Biochemist: How does an antibody grip a surface where acidic side chains lie among arginines, tyrosines and aliphatic groups? Covering the nonpolar parts can also strip water from charges that then need partners. That is the problem at this site on ribosome-binding factor A from Pseudomonadota.

The target sequence is: MAQLPLDRVEQIGLSAARSVAGPRVRAIKVRVAVDSTDEPAYYLSFLSEPGQAQEAELLLDIAHKVRDGLIASGDESYPYIRLVTPDEWGGP

The starting antibody Fv is: VH: QVQLVQSGAEVKKPGSSVKVSCKASGYTFTSSAISWVRQAPGQGLEWMGRIDPEYGSTNYAQKFQGRVTITADKSTSTAYMELSSLRSEDTAVYYCARMGDYPWYYGPMGYWGQGTTVTVSS VL: QSVLTQPPSASGTPGQRVTISCSGSSSNIRLFNVNWYQQLPGTAPKLLIYDNGRPRRGVPDRFSGSKSGTSASLAISGLQSEDEADYYCAAADYSLGTYVFGGGIKLTVL

Structure prediction before any mutation:
Amino acid sequence: MAQLPLDRVEQIGLSAARSVAGPRVRAIKVRVAVDSTDEPAYYLSFLSEPGQAQEAELLLDIAHKVRDGLIASGDESYPYIRLVTPDEWGGP
Amino acid sequence: QVQLVQSGAEVKKPGSSVKVSCKASGYTFTSSAISWVRQAPGQGLEWMGRIDPEYGSTNYAQKFQGRVTITADKSTSTAYMELSSLRSEDTAVYYCARMGDYPWYYGPMGYWGQGTTVTVSS
Amino acid sequence: QSVLTQPPSASGTPGQRVTISCSGSSSNIRLFNVNWYQQLPGTAPKLLIYDNGRPRRGVPDRFSGSKSGTSASLAISGLQSEDEADYYCAAADYSLGTYVFGGGIKLTVL
Repeated sequence: MAQLPLDRVEQIGLSAARSVAGPRVRAIKVRVAVDSTDEPAYYLSFLSEPGQAQEAELLLDIAHKVRDGLIASGDESYPYIRLVTPDEWGGP
Repeated sequence: QVQLVQSGAEVKKPGSSVKVSCKASGYTFTSSAISWVRQAPGQGLEWMGRIDPEYGSTNYAQKFQGRVTITADKSTSTAYMELSSLRSEDTAVYYCARMGDYPWYYGPMGYWGQGTTVTVSS
Repeated sequence: QSVLTQPPSASGTPGQRVTISCSGSSSNIRLFNVNWYQQLPGTAPKLLIYDNGRPRRGVPDRFSGSKSGTSASLAISGLQSEDEADYYCAAADYSLGTYVFGGGIKLTVL
């Protein structure tokens, strides 16, 4: 299966993250890479408002919804999720 | 080709420590965690812990907390697992495996080392 | 005892379909992807199925995985003698904060 265009991945990712964590998720960066099994992957960083707590269930619910959206569009790449603060946003 | 090559077999006395190495090649070492898994003779797999080599952060299974130390050396692409205060029930094969390292992601372990047999006997 | 429960053994005859179960809870299987590992005698485990139902590259079509609620299943159709192995389910557990293997199941091909 071919990977989606980057703007489609961004659209799917941001929509999924906002459906779980709300509109305080303001932006997304996508890095296209391979994962620890050498399979296609996306590394998604979401810019969030300062003070939003990171909880395992929140991050995993976002990941599951992003993955569902990717699969529905024919992209089997696995999405790895993190929420980042403005201070972290300019970094790698 | 991704490879994880472990140090050789060890025979240890009770009360001592063992340090097993796991040299990784064929991928960017800091892009994945390294997990350690052991298997006593005739028994199942036990996950011991993992390290994120980029930041050095570790996560250990409660059973091994206080006895296990996992480290990584980025310059040699090598992870280490040290288990202290050895007992006879620590006799097992110890494996390292490449694992995903994002927060709360415990991804598949798609690449395993060959295993290191540690025998603890008096 | 693992928080992921597998029966200790299963068996089948060549050509049959066998289903191997893994029972967990809301703190593991419901939340996290389930991975399946095959271990042949005297060898390191190998990843068979990941992300609940995705076969690792090179794994035959006759292996499939699924999950529902707090349980996961590995199905093997067209059973062959080389499928005789130990099989482990694994997932993260939120309450423990770690990765966990099931107790393992020995599959015998009769």

Structural biologist: Every structure and binding outcome here comes from computation rather than measurement. H: and L: mark the antibody's heavy and light chains, numbered sequentially rather than by an antibody scheme. Target residues have no prefix. Each step starts from the working design, the best so far.

Biochemist: Begin with H:W104D in CDR-H3, where the tryptophan rests against L59. Is that an improvement?

Structural biologist: No, it's predicted to be a step backward, and the model cannot place the antibody reliably. Aspartate probably makes a poor substitute for a broad ring beside leucine. The tryptophan stays.

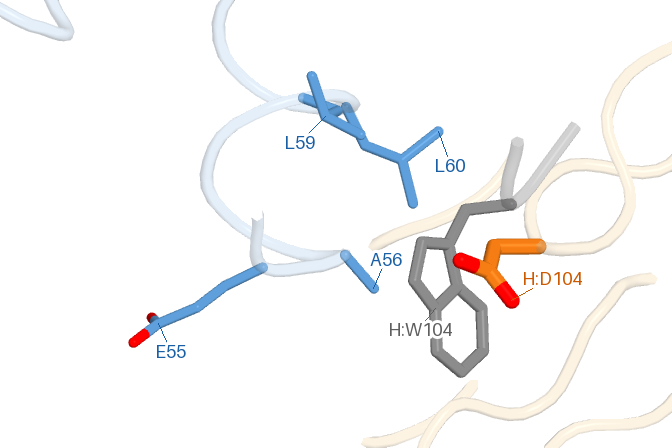
H:W104D is overlaid on the earlier pose near A56, L59 and L60, with the old side chain gray, the new one orange and target residues blue. Only one of the repeated predictions is pictured each time, with dashes for its possible hydrogen bonds; the discussion ignores those that don't recur across predictions.

Biochemist: H:Y105 lies against Y80, and L:N33 in CDR-L1 hydrogen-bonds to Y78. How does H:Y105F with L:N33H fare?

Structural biologist: Worse in the prediction, with no dependable structure, so neither is kept. Losing the hydroxyl or disturbing the asparagine's bond might be responsible, but the pair doesn't tell us which.

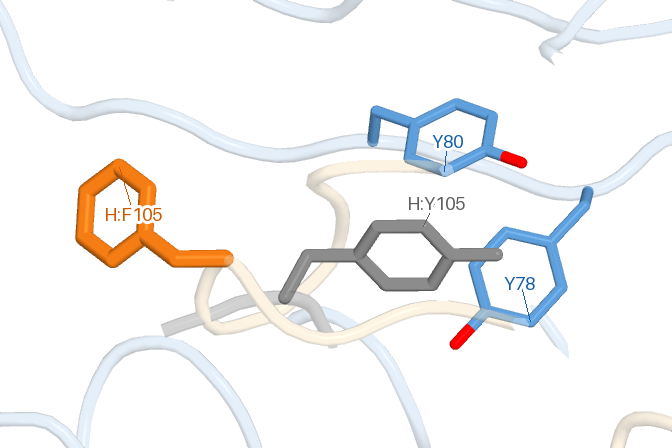
H:Y105F is overlaid on the earlier pose beside Y78 and Y80.

Biochemist: Judge H:G100K with H:Y102W. The glycine's backbone bonds to S36, while the tyrosine contacts Y43, Y80, I81 and R82. Does binding drop?

Structural biologist: Yes, predicted binding drops, and the binding geometry is uncertain. Both mutations add bulk and may crowd CDR-H3. We keep the original residues.

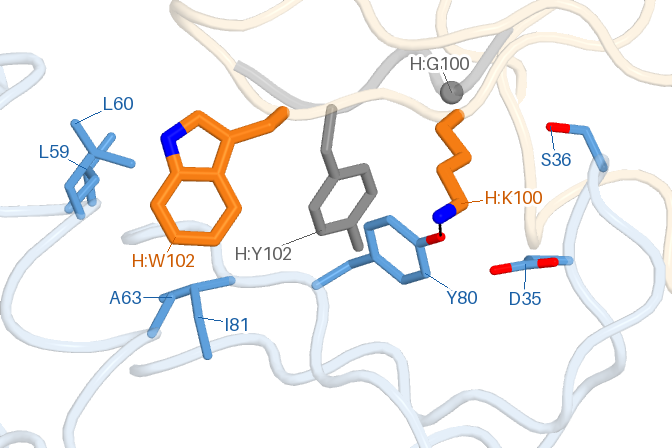
H:G100K and H:Y102W are shown with target residues including S36, Y80 and I81.

Biochemist: In CDR-L2, L:R57 forms a salt bridge with E39. Does L:R57H improve on the working design?

Structural biologist: No, it's computed to be on par, so arginine stays. Histidine only grazes E39, but H:Y105 gains contact with L60 and a hydrogen bond to the P79 backbone, which may offset the lost bridge.

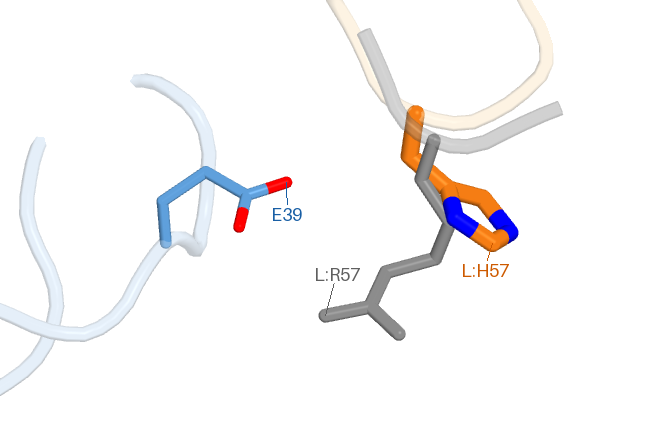
L:R57H is shown beside E39.

Biochemist: Now L:R57K, at that same bridge, comes with H:Y111L. The tyrosine leans on T37 and D38 and hydrogen-bonds to D38. How do they fare?

Structural biologist: They're predicted to fare worse and are set aside. There is no trustworthy pose, but leucine's side chain cannot hydrogen-bond, and the shorter lysine may reach E39 less easily.

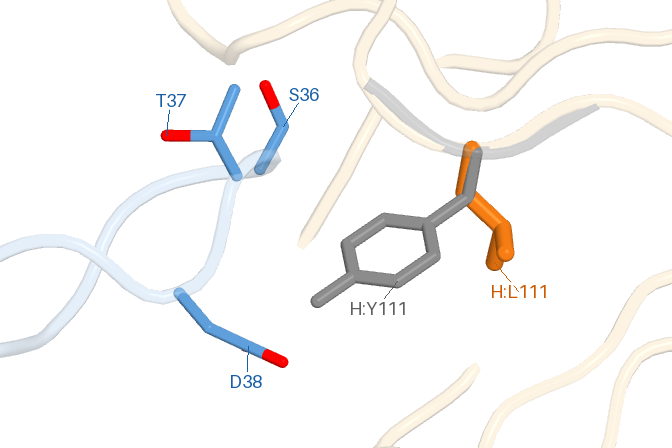
H:Y111L is overlaid on the earlier pose near S36, T37 and D38.

Biochemist: H:S32 in CDR-H1 just brushes S36. Does binding drop with H:S32F?

Structural biologist: No, predicted binding climbs sharply, and this becomes the working design. The ring settles against D35 and S36, probably filling space that serine leaves open. Elsewhere, L:Y50 gains a hydrogen bond to D35, and L:D51 contacts and bonds to Y80, although H:R98 loses its packing against S36 and H:Y102 against Y80. The benefit may partly reflect that wider adjustment.

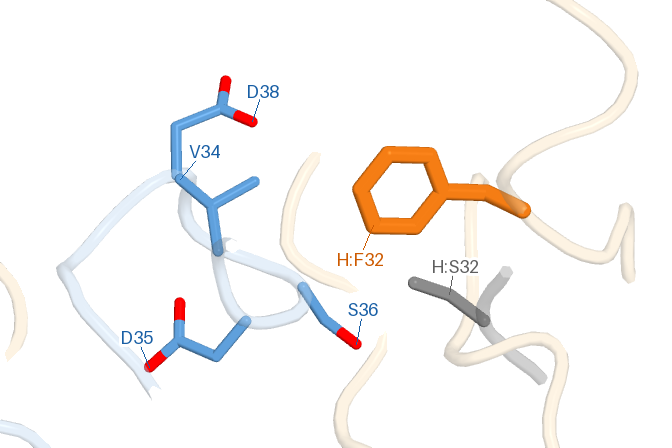
H:S32F is shown with V34, D35, S36 and D38.

Biochemist: H:Y102 now rests on Y43. Is H:Y102W alone an improvement?

Structural biologist: No, the prediction puts it level, so tyrosine stays. Tryptophan reaches I81 and R82 as well as Y43, without evident benefit. This hints that H:G100K is the trouble in the earlier pair, though the background differs.

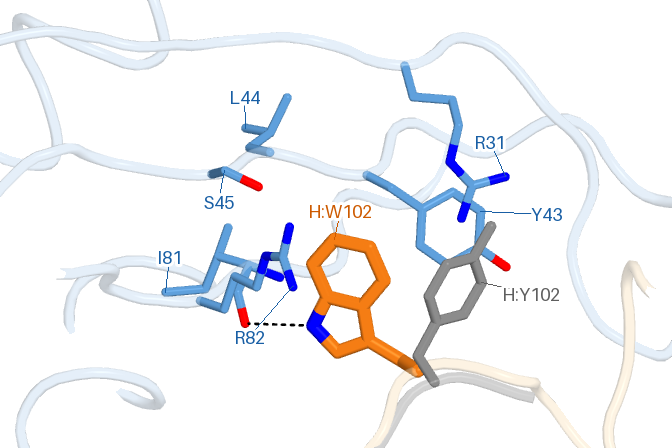
H:Y102W is shown near R31, Y43, I81 and R82.

Biochemist: How about H:M99H with L:D51M? The methionine hardly reaches S36, while the aspartate sits against Y78 and Y80 and hydrogen-bonds to Y80.

Structural biologist: That variant is modelled to fare worse and isn't kept. H:H99 remains marginal, and L:M51 retains only Y78. L:Y50 loses its bonds to D35 and T37, and L:R54 its salt bridge to D35. Disruption of this polar network plausibly outweighs new heavy-chain contacts with V34, S36 and Y80, though neither mutation is isolated.

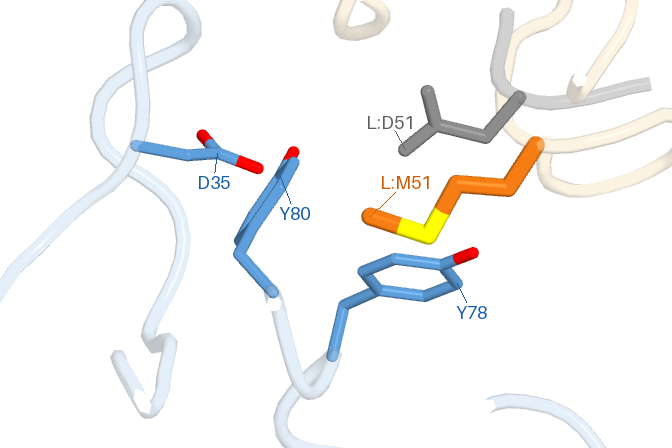
L:D51M is shown with D35, Y78 and Y80.

Biochemist: Judge H:F32Y, which adds a hydroxyl to the ring lying against D35 and S36. Does binding drop?

Structural biologist: Yes, predicted binding drops steeply, and no convincing pose emerges. The hydroxyl may lack room, or be buried without a suitable partner. Phenylalanine stays.

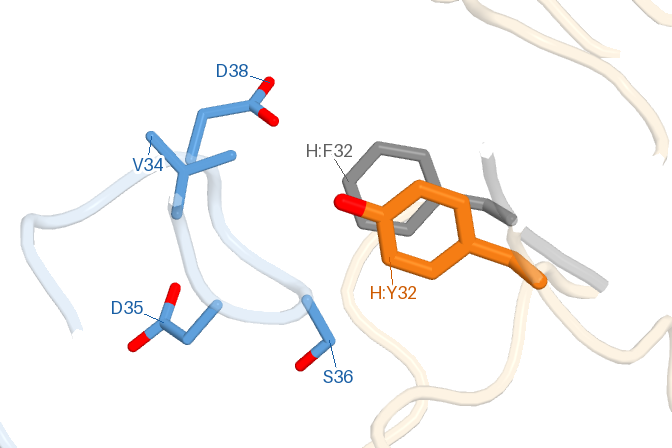
H:F32Y is shown near V34, D35, S36 and D38.

Biochemist: H:F32S takes that ring away from D35 and S36. It comes with H:Y105F, at a tyrosine now bonded to the I81 backbone. Is that an improvement?

Structural biologist: No, it's a large predicted step backward, with no reliable complex, and is discarded. Undoing the earlier gain could account for much of that, leaving the share due to H:Y105F unclear.

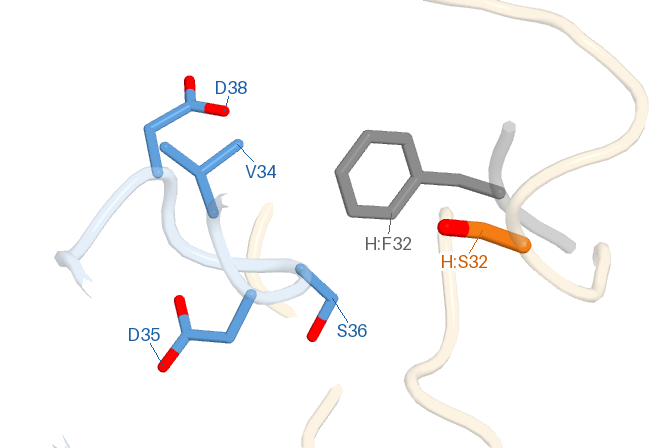
H:F32S is shown with V34, D35, S36 and D38.

Biochemist: L:G53 in CDR-L2 has no consistent contact with the target. How does L:G53D fare?

Structural biologist: It fares better in the prediction and joins the working design. Aspartate forms a salt bridge with R67 on a target helix. It may also ease repulsion between R67 and nearby L:R54.

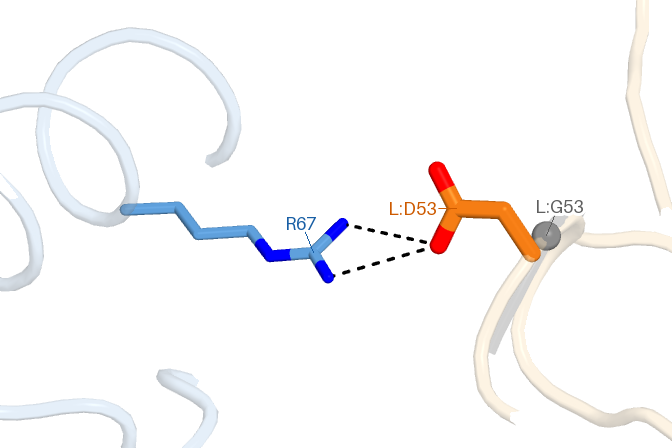
L:G53D is shown beside R67.

Biochemist: Take H:P108H with L:N33Y. The proline's backbone bonds to S36, and the asparagine bonds to Y78. Does binding drop?

Structural biologist: Yes, computed binding drops a long way, so neither is retained. Histidine keeps the backbone bond, presses against D35 and S36, and adds bonds to S36 and Y80. Other heavy-chain contacts appear too. However, L:Y33 trades the Y78 bond for contact with L60, the L:D53 bridge to R67 disappears, and L:Y50 loses its packing against D35. The larger residues may push the light chain out of register.

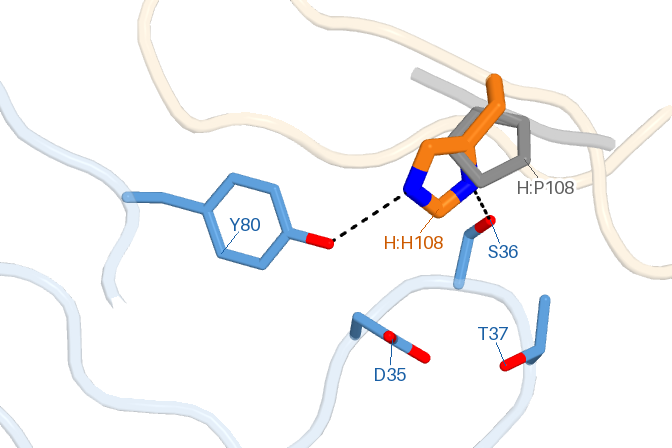
H:P108H is shown with D35, S36, T37 and Y80.

Biochemist: Is L:N33I with L:D53Q an improvement? These replace the hydrogen-bond partner of Y78 and the salt-bridge partner of R67.

Structural biologist: No, it's a major predicted setback, and the working design stands. Isoleucine finds no stable contact, and neutral glutamine only skims R67. Both lost polar interactions probably contribute, in unknown proportions.

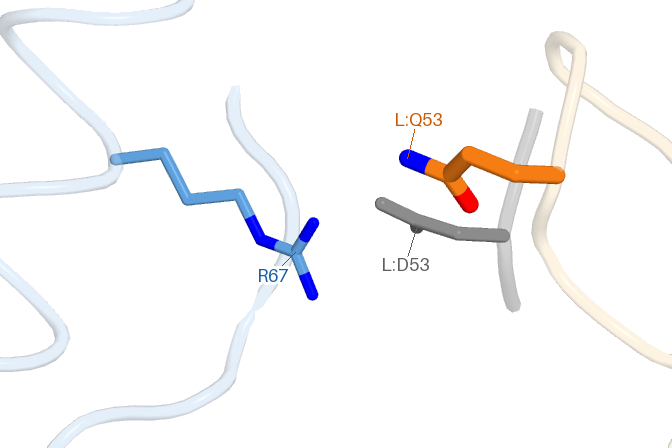
L:D53Q is shown beside R67.

Biochemist: How does H:P108A with L:L31F fare? The proline has that backbone bond to S36, and the CDR-L1 leucine lightly touches A56, E57 and L60.

Structural biologist: It's predicted to fare better, and both mutations are carried forward. Alanine preserves the backbone bond, and L:F31 nestles against A56, E57 and L60, although H:F32 loses its packing against D35. Fuller coverage of the helix is a plausible reason, but alanine may help too.

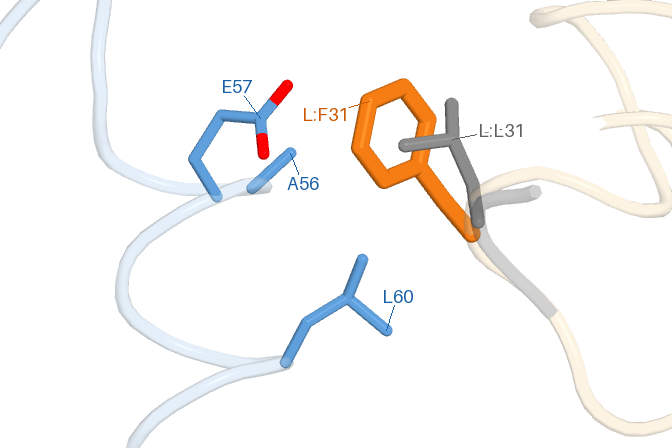
L:L31F is shown with A56, E57 and L60.

Biochemist: In this background, H:Y102 contacts R31 and Y43 and hydrogen-bonds to R31. Does binding drop with H:Y102W?

Structural biologist: No, predicted binding holds steady, and we keep tyrosine. Tryptophan retains Y43 and exchanges R31 for R82. H:F32 regains D35, while H:W104 loses I81 and H:Y105 loses Y80. These changes seem to cancel.

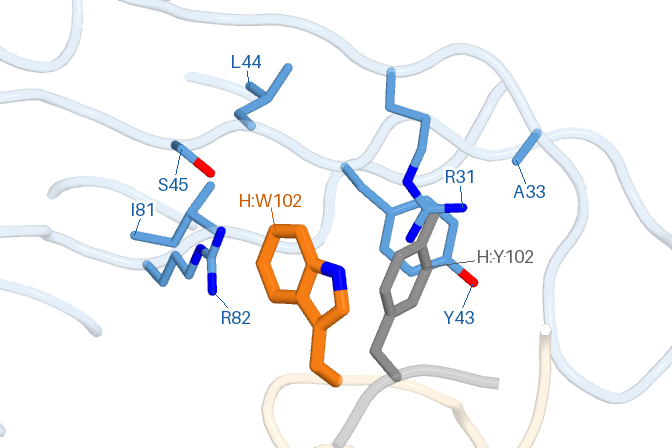
H:Y102W is shown among R31, Y43, I81 and R82.

Biochemist: Which design comes out best overall?

Structural biologist: The one carrying H:S32F, H:P108A, L:L31F and L:G53D. Its interface is confidently modelled, and it is predicted to bind far better than the start.

Its sequence is: VH: QVQLVQSGAEVKKPGSSVKVSCKASGYTFTSFAISWVRQAPGQGLEWMGRIDPEYGSTNYAQKFQGRVTITADKSTSTAYMELSSLRSEDTAVYYCARMGDYPWYYGAMGYWGQGTTVTVSS VL: QSVLTQPPSASGTPGQRVTISCSGSSSNIRFFNVNWYQQLPGTAPKLLIYDNDRPRRGVPDRFSGSKSGTSASLAISGLQSEDEADYYCAAADYSLGTYVFGGGIKLTVL

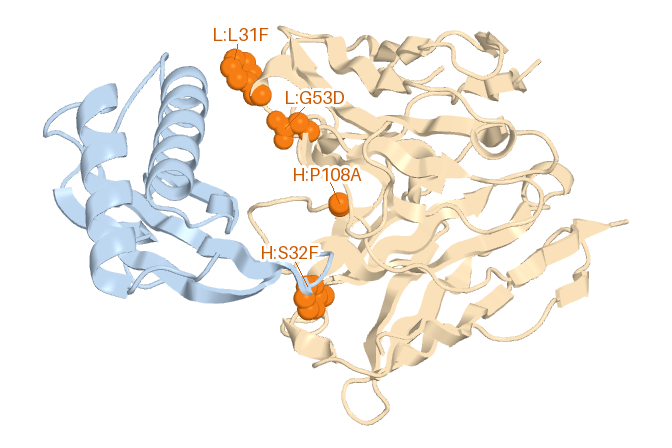
The whole final complex shows the target in pale blue, the antibody in pale orange and the mutated side chains as orange spheres.

Biochemist: So what does this target want from a binder?

Structural biologist: The predictions favor phenylalanine at H:32 against S36, and aspartate at L:53 opposite R67. They also favor the pairing of phenylalanine at L:31, over the helix, with alanine at H:108. CDR-H3 aromatics at H:102, H:104 and H:105 cover the strand surface around Y43, Y80, I81 and R82, with tyrosine or tryptophan equally acceptable at H:102.

Polar partners complete the modelled interface. H:R98 and H:Y111 meet D38, L:Y50 and L:R54 meet D35, and L:N33 and L:D51 hydrogen-bond to Y78 and Y80, respectively. L:R30 pairs with E57 and L:R57 with E39, though histidine is tolerated at L:57.

The predictions argue against serine or tyrosine at H:32 and aspartate at H:104. Less directly, since the evidence comes from paired mutations, they discourage bulk at H:100 and H:108 and replacing the polar residues at L:33, L:51 and H:111. Added contact appears to pay only when the surrounding polar network survives.